Side-chain swaps in a minibinder against a BFN domain-containing protein

The target was a BFN domain-containing protein from Prevotellaceae.

Target sequence: MATKERLIFKGVSEIVGTEDMGLLILTDENNMRQISIVCDKAMAVQLELRTKDIPIVNIMLPEVLCRMQGINPDSGYELLIDDLVEGQYRTTLYDKKNKKAEIIRASDAVLLSYVAKIPIYIDSVLLARQSVAYSENSRGVSLPVNTISDKMLQAALEKAIQEENYELASHLRDEKKRRERNSNKANNLSEIDERS

Starting binder sequence: GEEEIKKKAFKLRAKMLEAMKLVKENPNNSEPYEDEYIKYYDQLIKLMKENEDLFYSDVSVHGYWVLVNYQKGQIKRLRRAR

Modelled complex:
């Protein structure tokens, strides 16, 4: 029997250079490893509405259907990601009480898991192959922070604060301080940046 | 150095995103843009393999690596459907 590990949805990341795609960030329970699921902009918006607790979601179709069908933590539903085929995760929704299963798009599985508070799992071998080390500052745009212009860095910092993403804001502030120290290093070569 | 390698990877990604945009905008004549995407994809993969420690453990670049593999899969499916 293949082992499985529970995933925790952490948020949606933007992808610089395209406005029609997003990344859904999921981690293991220990916050040690991360996988990312590509989604379209519409799904990114749907998940962002829920993470920001926008009240209209309570009467949107996923929430209504889950209430009408009794899909909740006690209902015996769960989700399993068990393969990656041509860049797409294969995901199955299991109704364990009625012994039914349906293939579901991976991004829809994340939404359903969030809305209904049902568990989403991944095959342990697949997680080992596809994951990277999780960093709290990876919830943002996937560009290396050290490669963006000062203007982009400042705009990203302001956006992170506005969105109350204080983990990302802290990372961006650290990079801004490093750039200011590098400017001061050009004027004062005696300083040493021990954390660069 | 490492900063130059990351800049090269970013430029390759940007070229790949532009090629994929043209694939989507030209559904009846997408093969030239698919070929461009694959060319830059191969260059990016080579660069990442040559600098494995820099890329595969750095979560800050992970997202666009995931995206380019997703898009490569889209091209494979598109070609199979033809």
């Amino acid at each position: 029997m293949a082992t499985k590990e529970r995933l925790i949805f952490k948020g949606v990341s933007e992808i610089v250079g395209t406005e029609d795609m997003g990344l859904l960030i999921l981690t293991d329970e220990n916050n040690m490893r991360q996988i990312s699921i590509v989604c379209d902009k519409a799904m990114a918006v749907q998940l962002e509405l829920r993470t920001k607790d926008i009240p209209i979601v309570n009467i949107m179709l996923p929430e209504v259907l889950c209430r009408m069908q009794g899909i909740n933590p006690d209902s015996g539903y769960e989700l399993l990601i068990d393969d990656l085929v041509e860049g797409q995760y294969r995901t199955t929704l299991y109704d364990k009480k009625n012994k039914k299963a349906e293939i579901i798009r991976a991004s829809d599985a994340v939404l359903l898991s969030y809305v209904a508070k049902i568990p989403i799992y991944i095959d342990s071998v697949l997680l080992a192959r596809q994951s990277v080390a999780y960093s709290e500052n990876s919830r943002g745009v996937s560009l290396p922070v050290n490669t963006i212009s000062d203007k982009m860095l400042q705009a990203a910092l302001e956006k992170a604060i506005q969105e109350e993403n204080y983990e990302l804001a802290s990372h961006l502030r650290d990079e801004k301080k490093r750039r200011e120290r590098n400017s001061n290093k050009a004027n004062n070569l005696s300083e040493i940046d021990e954390r660069s | 150095g490492e900063e130059e390698i990351k800049k090269k990877a970013f430029k390759l990604r940007a070229k790949m995103l532009e090629a994929m945009k043209l694939v989507k905008e030209n559904p009846n004549n997408s093969e030239p843009y698919e070929d461009e995407y694959i060319k830059y994809y191969d260059q990016l993969i080579k660069l990442m393999k040559e600098n494995e420690d820099l890329f595969y453990s750095d979560v800050s670049v992970h997202g666009y690596w995931v995206l380019v593999n997703y898009q490569k899969g889209q091209i494979k499916r598109l070609r199979r459907a033809r």

Every structure and every effect on binding described here was computed, and none was measured.

1. K72Y, in the binder's fourth helix, made predicted binding stronger, and this mutant became the parent. Neither lysine nor tyrosine held a steady contact with the target. Elsewhere, target Ser142 gained a hydrogen bond from the backbone of binder Phe55 and packing from binder His62, so the benefit may have been indirect.

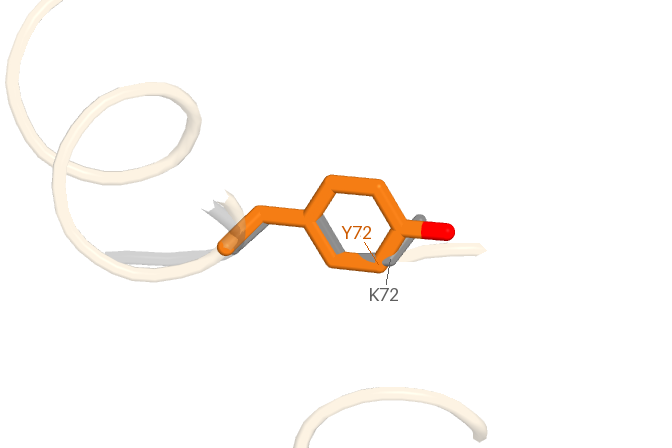
K72Y, with the old side chain gray and the new one orange; target residues, otherwise blue, are too distant to appear. These views use one predicted model apiece and draw its polar contacts as dashes; only those that persist from model to model count as bonds in the text.

2. E52Q+G73A+Q74M+K76N had a large negative predicted effect. In the parent, Glu52 in helix 3 lay against target Ile148 and Ser149 and hydrogen-bonded to the latter. In helix 4, Lys76 rested on target Glu86, which Gly73 and Gln74 only grazed. The mutant could not be placed reliably on the target, and either patch could have been responsible.

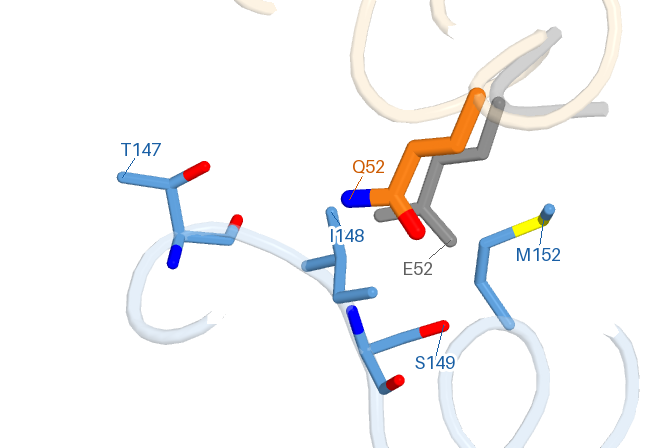
E52Q overlaid on the parent's pose, beside target Thr147, Ile148, Ser149 and Met152.

3. With E52I+Y70D, predicted binding was much weaker, and no dependable pose emerged. Isoleucine could not supply the side-chain hydrogen bonds of binder Glu52. Tyr70, in helix 4, had covered target Met21, Val38 and Gln88, and a short, charged aspartate probably suited that largely nonpolar surface poorly.

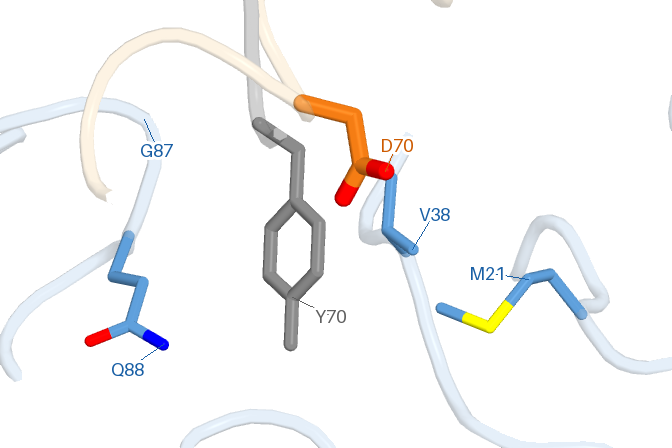
Y70D overlaid on the parent's pose, with target Met21, Val38, Gly87 and Gln88.

4. F55I+S57V+L67N+K76F also weakened predicted binding greatly, leaving the pose uncertain. In helix 3, Phe55 had bonded to target Ser142 through its backbone, while Ser57 made only glancing contact. In helix 4, the swaps replaced the leucine on target Ile15 with a polar residue and removed a positive charge beside target Glu86. Both were plausible costs, though neither was tested alone.

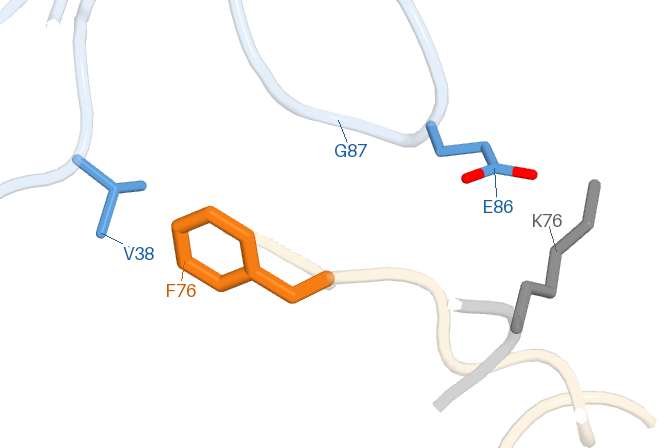
K76F overlaid on the parent's pose, near target Val38, Glu86 and Gly87.

5. The predicted effect of E52D+D53N, both in helix 3, was negative. Asp52 kept the charge but lost glutamate's hold on target Ile148 and Ser149, perhaps for lack of reach, and Asn53 lost a faint contact with target Met152. The binder shifted, giving up contacts along the target loop from Val141 to Leu143.

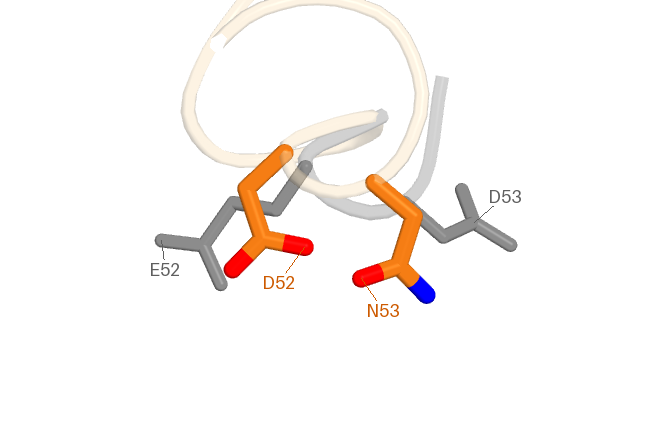
E52D+D53N, with no target residue near enough to be drawn.

6. Y56R+Y70R made predicted binding far weaker. Tyr56, in helix 3, had nestled against target Val141, Ile148, Met152 and Ala156, and binder Tyr70 against target Met21, Val38 and Gln88. Charged arginines were probably poor substitutes for aromatic rings on these mostly hydrophobic patches, although there was no trustworthy pose to inspect.

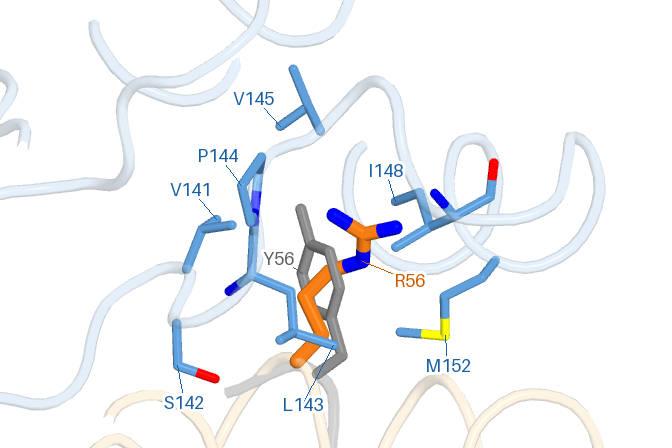
Y56R overlaid on the parent's pose, with target Val141 to Val145, Ile148 and Met152.

7. For V66M+L67M, in helix 4, the predicted effect was negative. Val66 had touched target Leu23 and Ser36, whereas Met66 met target Tyr89. Met67 kept leucine's contact with target Ile15 and added Thr18 and Met21. The binder moved, gaining some contacts but losing others to target Gly17, Leu143 and Ser149. The longer side chains may have stopped the helix from seating as before.

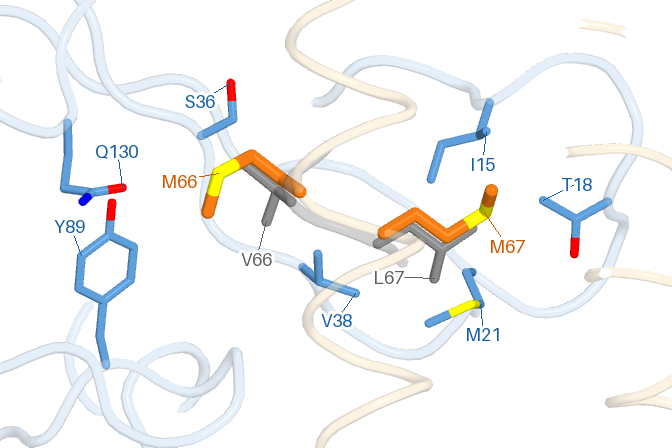
V66M+L67M among target Ile15, Thr18, Met21, Ser36 and Tyr89.

8. S57R+R77K gave weaker predicted binding. Binder position 57 remained marginal to the interface. Arg77, in helix 4, had formed a salt bridge with target Glu86, hydrogen-bonded to its backbone and leaned on target Gln88, but lysine only brushed the two. This suggested that arginine's reach and branched head mattered beyond its charge.

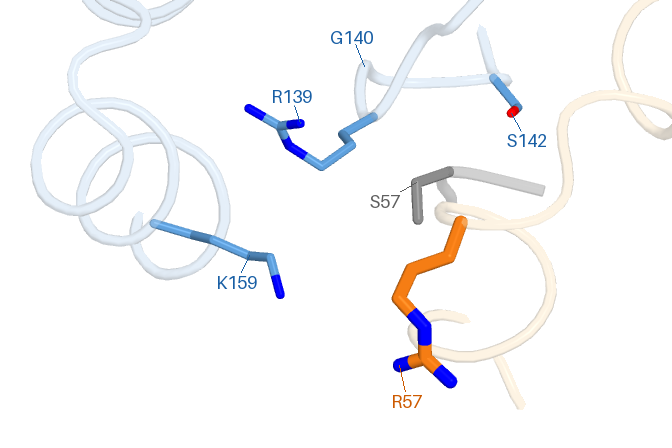
S57R near target Arg139, Gly140, Ser142 and Lys159.

9. Y56R+R77K had a strongly negative predicted effect. In a shifted pose, Arg56 lost tyrosine's hydrophobic packing and its backbone bonds to target Ser142, merely skimming target Arg129 and Val132. Lys77 again lacked the salt bridge. Since the previous mutant shared R77K and suffered less, Y56R was the likely source of the extra damage.

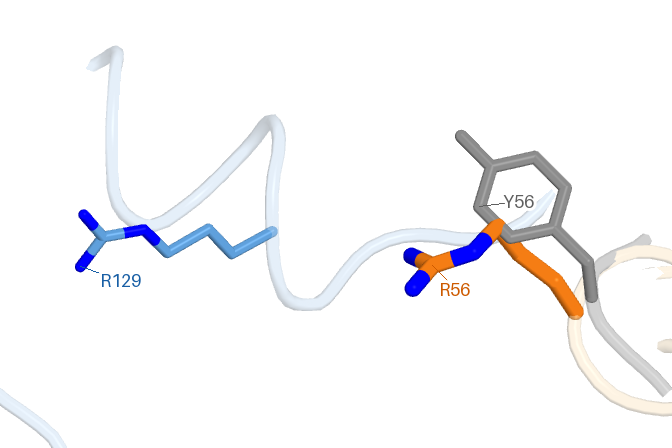
Y56R beside target Arg129.

10. Predicted binding was much weaker for L17H+E52V+N69Q+R77H. Leu17, in helix 1, had sat against target Gly17, which histidine scarcely reached. Val52 and His77 lost their predecessors' bonds to target Ser149 and Glu86, respectively, while binder position 69 stayed peripheral. The pose changed, perhaps because several separate anchors loosened together.

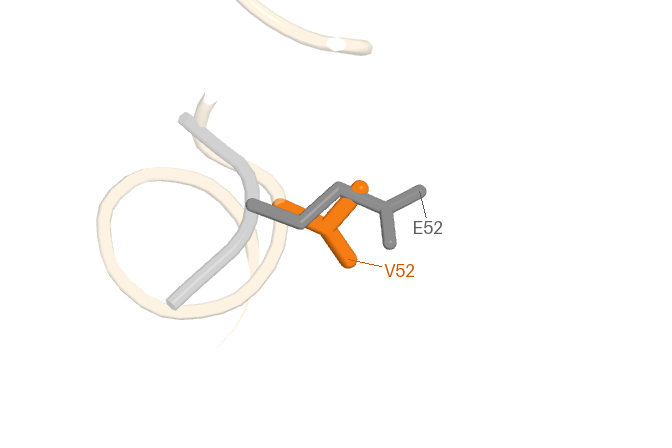
E52V, with no target residue within drawing distance.

11. L17G+R80E produced a large negative predicted effect. Glycine in helix 1 left no side chain to meet target Gly17. Near the end of helix 4, the salt bridge from Arg80 to target Glu86 gave way to two neighbouring negative charges, which presumably repelled. The binder shifted, and a new bridge from its Lys76 to Glu86 did not make up the loss.

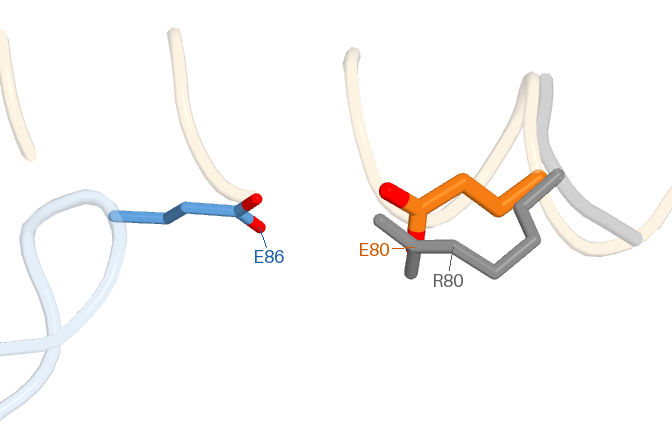
R80E beside target Glu86.

12. R13F+V59K had a positive predicted effect, and both swaps entered the parent. Each site made only light contact before and after: position 13, in helix 1, moved from target Val16 to Leu143, and Lys59, in helix 4, approached target Gln34, Ser135 and Val141. The gain may have come from a change of pose, which brought binder Phe10 onto target Leu143 and Pro144 and binder Lys11 onto Thr147. Binder Glu52 lost its hydrogen bonds to target Ser149, so these were dispensable in this arrangement.

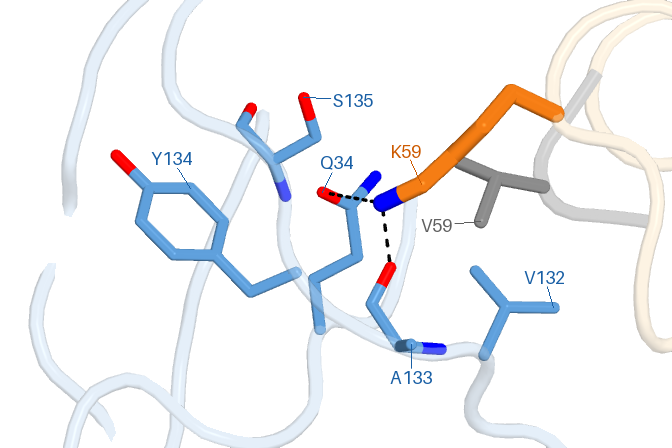
V59K with target Gln34 and Val132 to Ser135.

13. E18D+Y64S left predicted binding far weaker than the new parent's. Tyr64, in helix 4, had spanned two target loops, touching Ile15 and Val141 to Leu143 and hydrogen-bonding to the backbone of both. Serine kept none of this, probably being too small. In helix 1, Asp18 lost glutamate's bond to target Ser149 and most of its contact with Met152. The binder shifted, and the packing gained in the previous mutant disappeared.

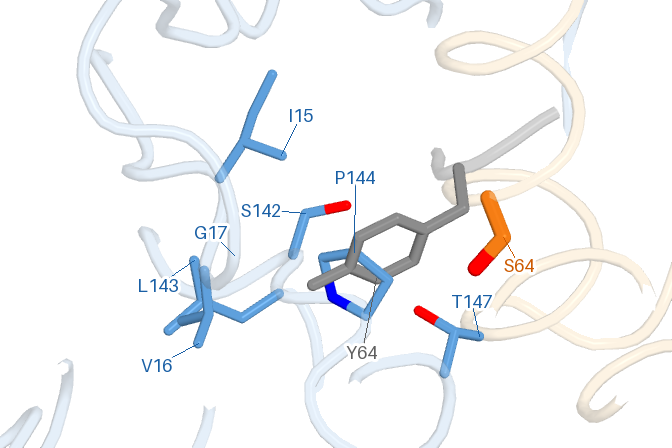
Y64S with target Ile15 to Gly17, Ser142 to Pro144, and Thr147.

14. With Y37F+M48Y+K59F+S60V, predicted binding was stronger, and all four swaps were carried forward. Positions 37 and 48, in helix 2, had no lasting target contact before or after, and Val60 had none either. Phe59 settled against target Ser138 and Val141, where lysine had made only passing contacts. That ring was the likeliest contributor, though it was not isolated, and binder Lys24 also gained packing against target Asp20.

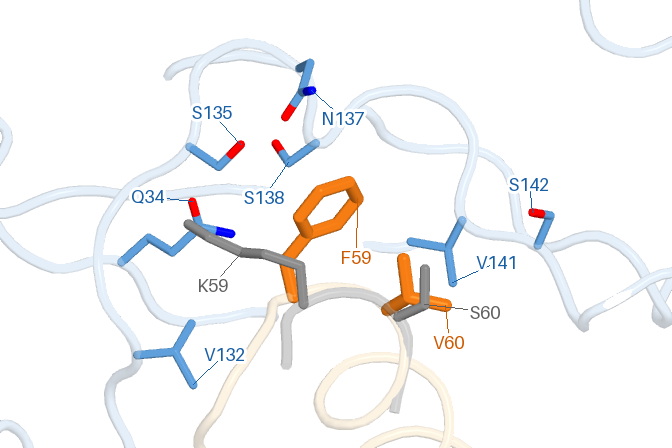
K59F+S60V near target Gln34, Ser135, Ser138, Val141 and Ser142.

15. A14K+Y64L weakened predicted binding. In helix 1, Ala14 had touched target Ile148, while lysine reached Leu143 and Thr147 and bonded to the latter's backbone. Nearby, binder Glu18 lost target Ser149 and Met152, possibly through crowding. Leu64 lay on target Val141 and Leu143 but lacked tyrosine's links to Ile15 and Val16.

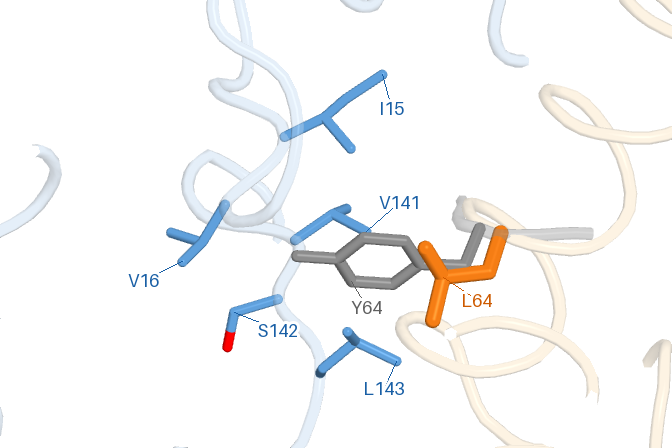
Y64L with target Ile15, Val16 and Val141 to Leu143.

16. The predicted effect of L17I+F59K+V60E+Y64L was negative. Binder position 17 traded target Gly17 and Met152 for Leu143, and Leu64 again reached only one of the two loops. Binder Lys59 and Glu60 bonded to the target backbone at Asn137 and Ser142, respectively, but these polar gains apparently did not offset the lost contacts, including those of both aromatic rings.

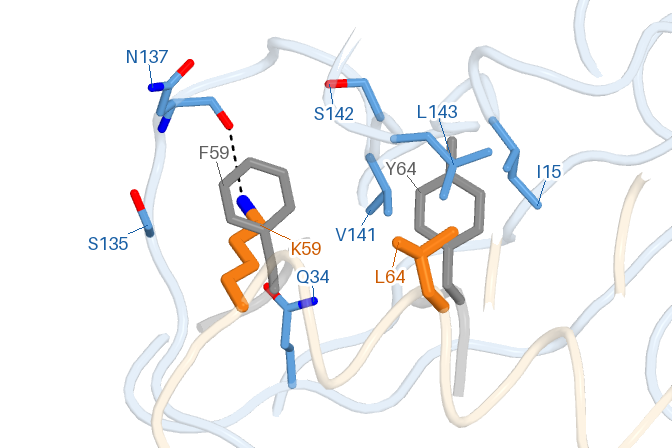
F59K+Y64L among target Ile15, Gln34, Asn137, Val141 and Leu143.

17. K24Q+Y64F+L67G+R80Y made predicted binding much weaker. Gln24, in helix 1, exchanged a salt bridge to target Asp20 for a hydrogen bond, and Tyr80 lost the bridge to target Glu86. Phe64 still touched both loops but had no hydroxyl to bond with target Val16. Gly67 surrendered most of leucine's contact with target Ile15 and Met21 and may have destabilized helix 4. These costs could not be separated.

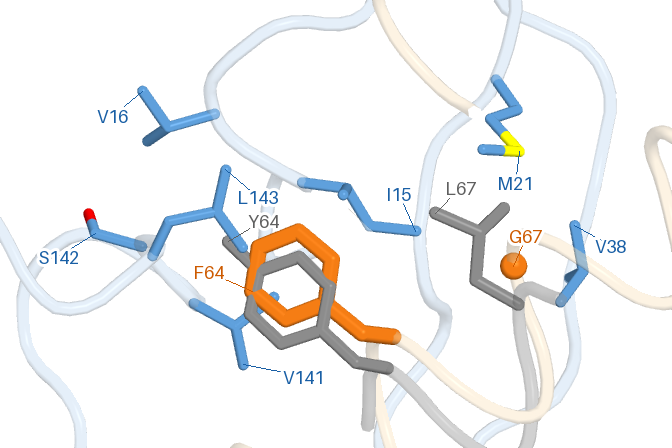
Y64F+L67G with target Ile15, Val16, Met21, Val38 and Leu143.

18. F10I+F13Y+V60L+K76E had a negative predicted effect. In helix 1, Ile10 kept target Thr147 but lost Pro144, which binder Leu60 now touched, and position 13 stayed out of steady contact. Glu76 lost lysine's salt bridge to target Glu86. The charge reversal and the smaller side chain at position 10 were both plausible causes.

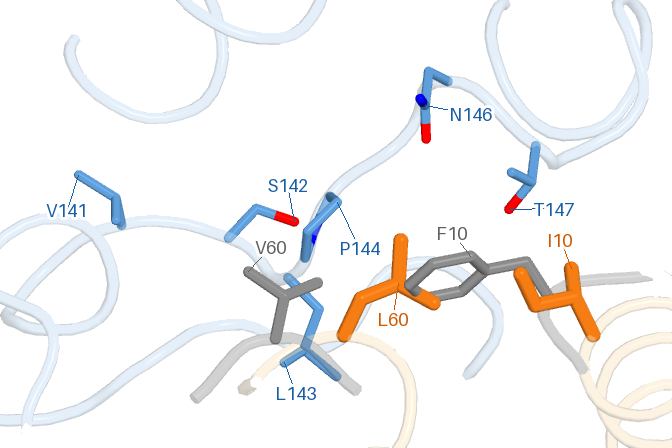
F10I+V60L near target Val141 to Pro144, Asn146 and Thr147.

The best design was mutant 14, whose predicted binding was far stronger than that of the starting binder. Relative to the start, it carried R13F+Y37F+M48Y+V59F+S60V+K72Y.

Final sequence: GEEEIKKKAFKLFAKMLEAMKLVKENPNNSEPYEDEFIKYYDQLIKLYKENEDLFYSDFVVHGYWVLVNYQYGQIKRLRRAR

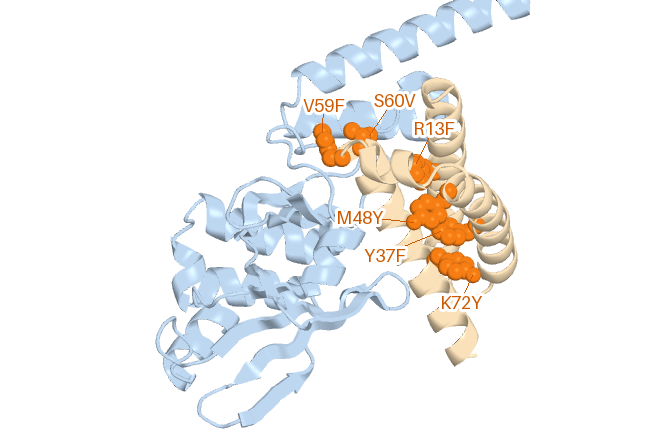
The final complex, with the target pale blue, the binder pale orange and the side chains that differ from the start as orange spheres.

Against this target, the predictions favored aromatic and hydrophobic side chains along helix 4. Binder Phe59 lay on target Ser138 and Val141, Val66 on Ser36, Leu67 on Ile15 and Met21, and Tyr70 on Met21, Val38 and Gln88. Binder Tyr64 joined target Ile15 to Leu143 while bonding to the Val16 backbone, and binder His62 bonded to the backbone of target Gln130. At the helix's end, the predictions favored positive charge around target Glu86, supplied by Lys76, Arg77 and Arg80, with arginine apparently preferred at 77.

On helix 1, the favored design placed aromatic Phe10 on target Pro144 and Thr147, small Ala14 on Ile148, hydrophobic Leu17 on Gly17 and Met152, Glu18 within bonding reach of Ser149, and positive Lys24 opposite Asp20. Helix 3 contributed Tyr56, which ended up against target Gln130 and Val132. Of the retained swaps, only Phe59 made steady contact in the final pose, so some of the gain probably came from how the existing side chains were presented.

Because most swaps came in groups, the lessons for single positions remained inferences. The predictions disfavored mutants that put charges in place of binder Tyr56 or Tyr70, shrank Tyr64, replaced Leu17 or Leu67 with glycine or polar residues, or turned the positive partners of target Glu86 into acids.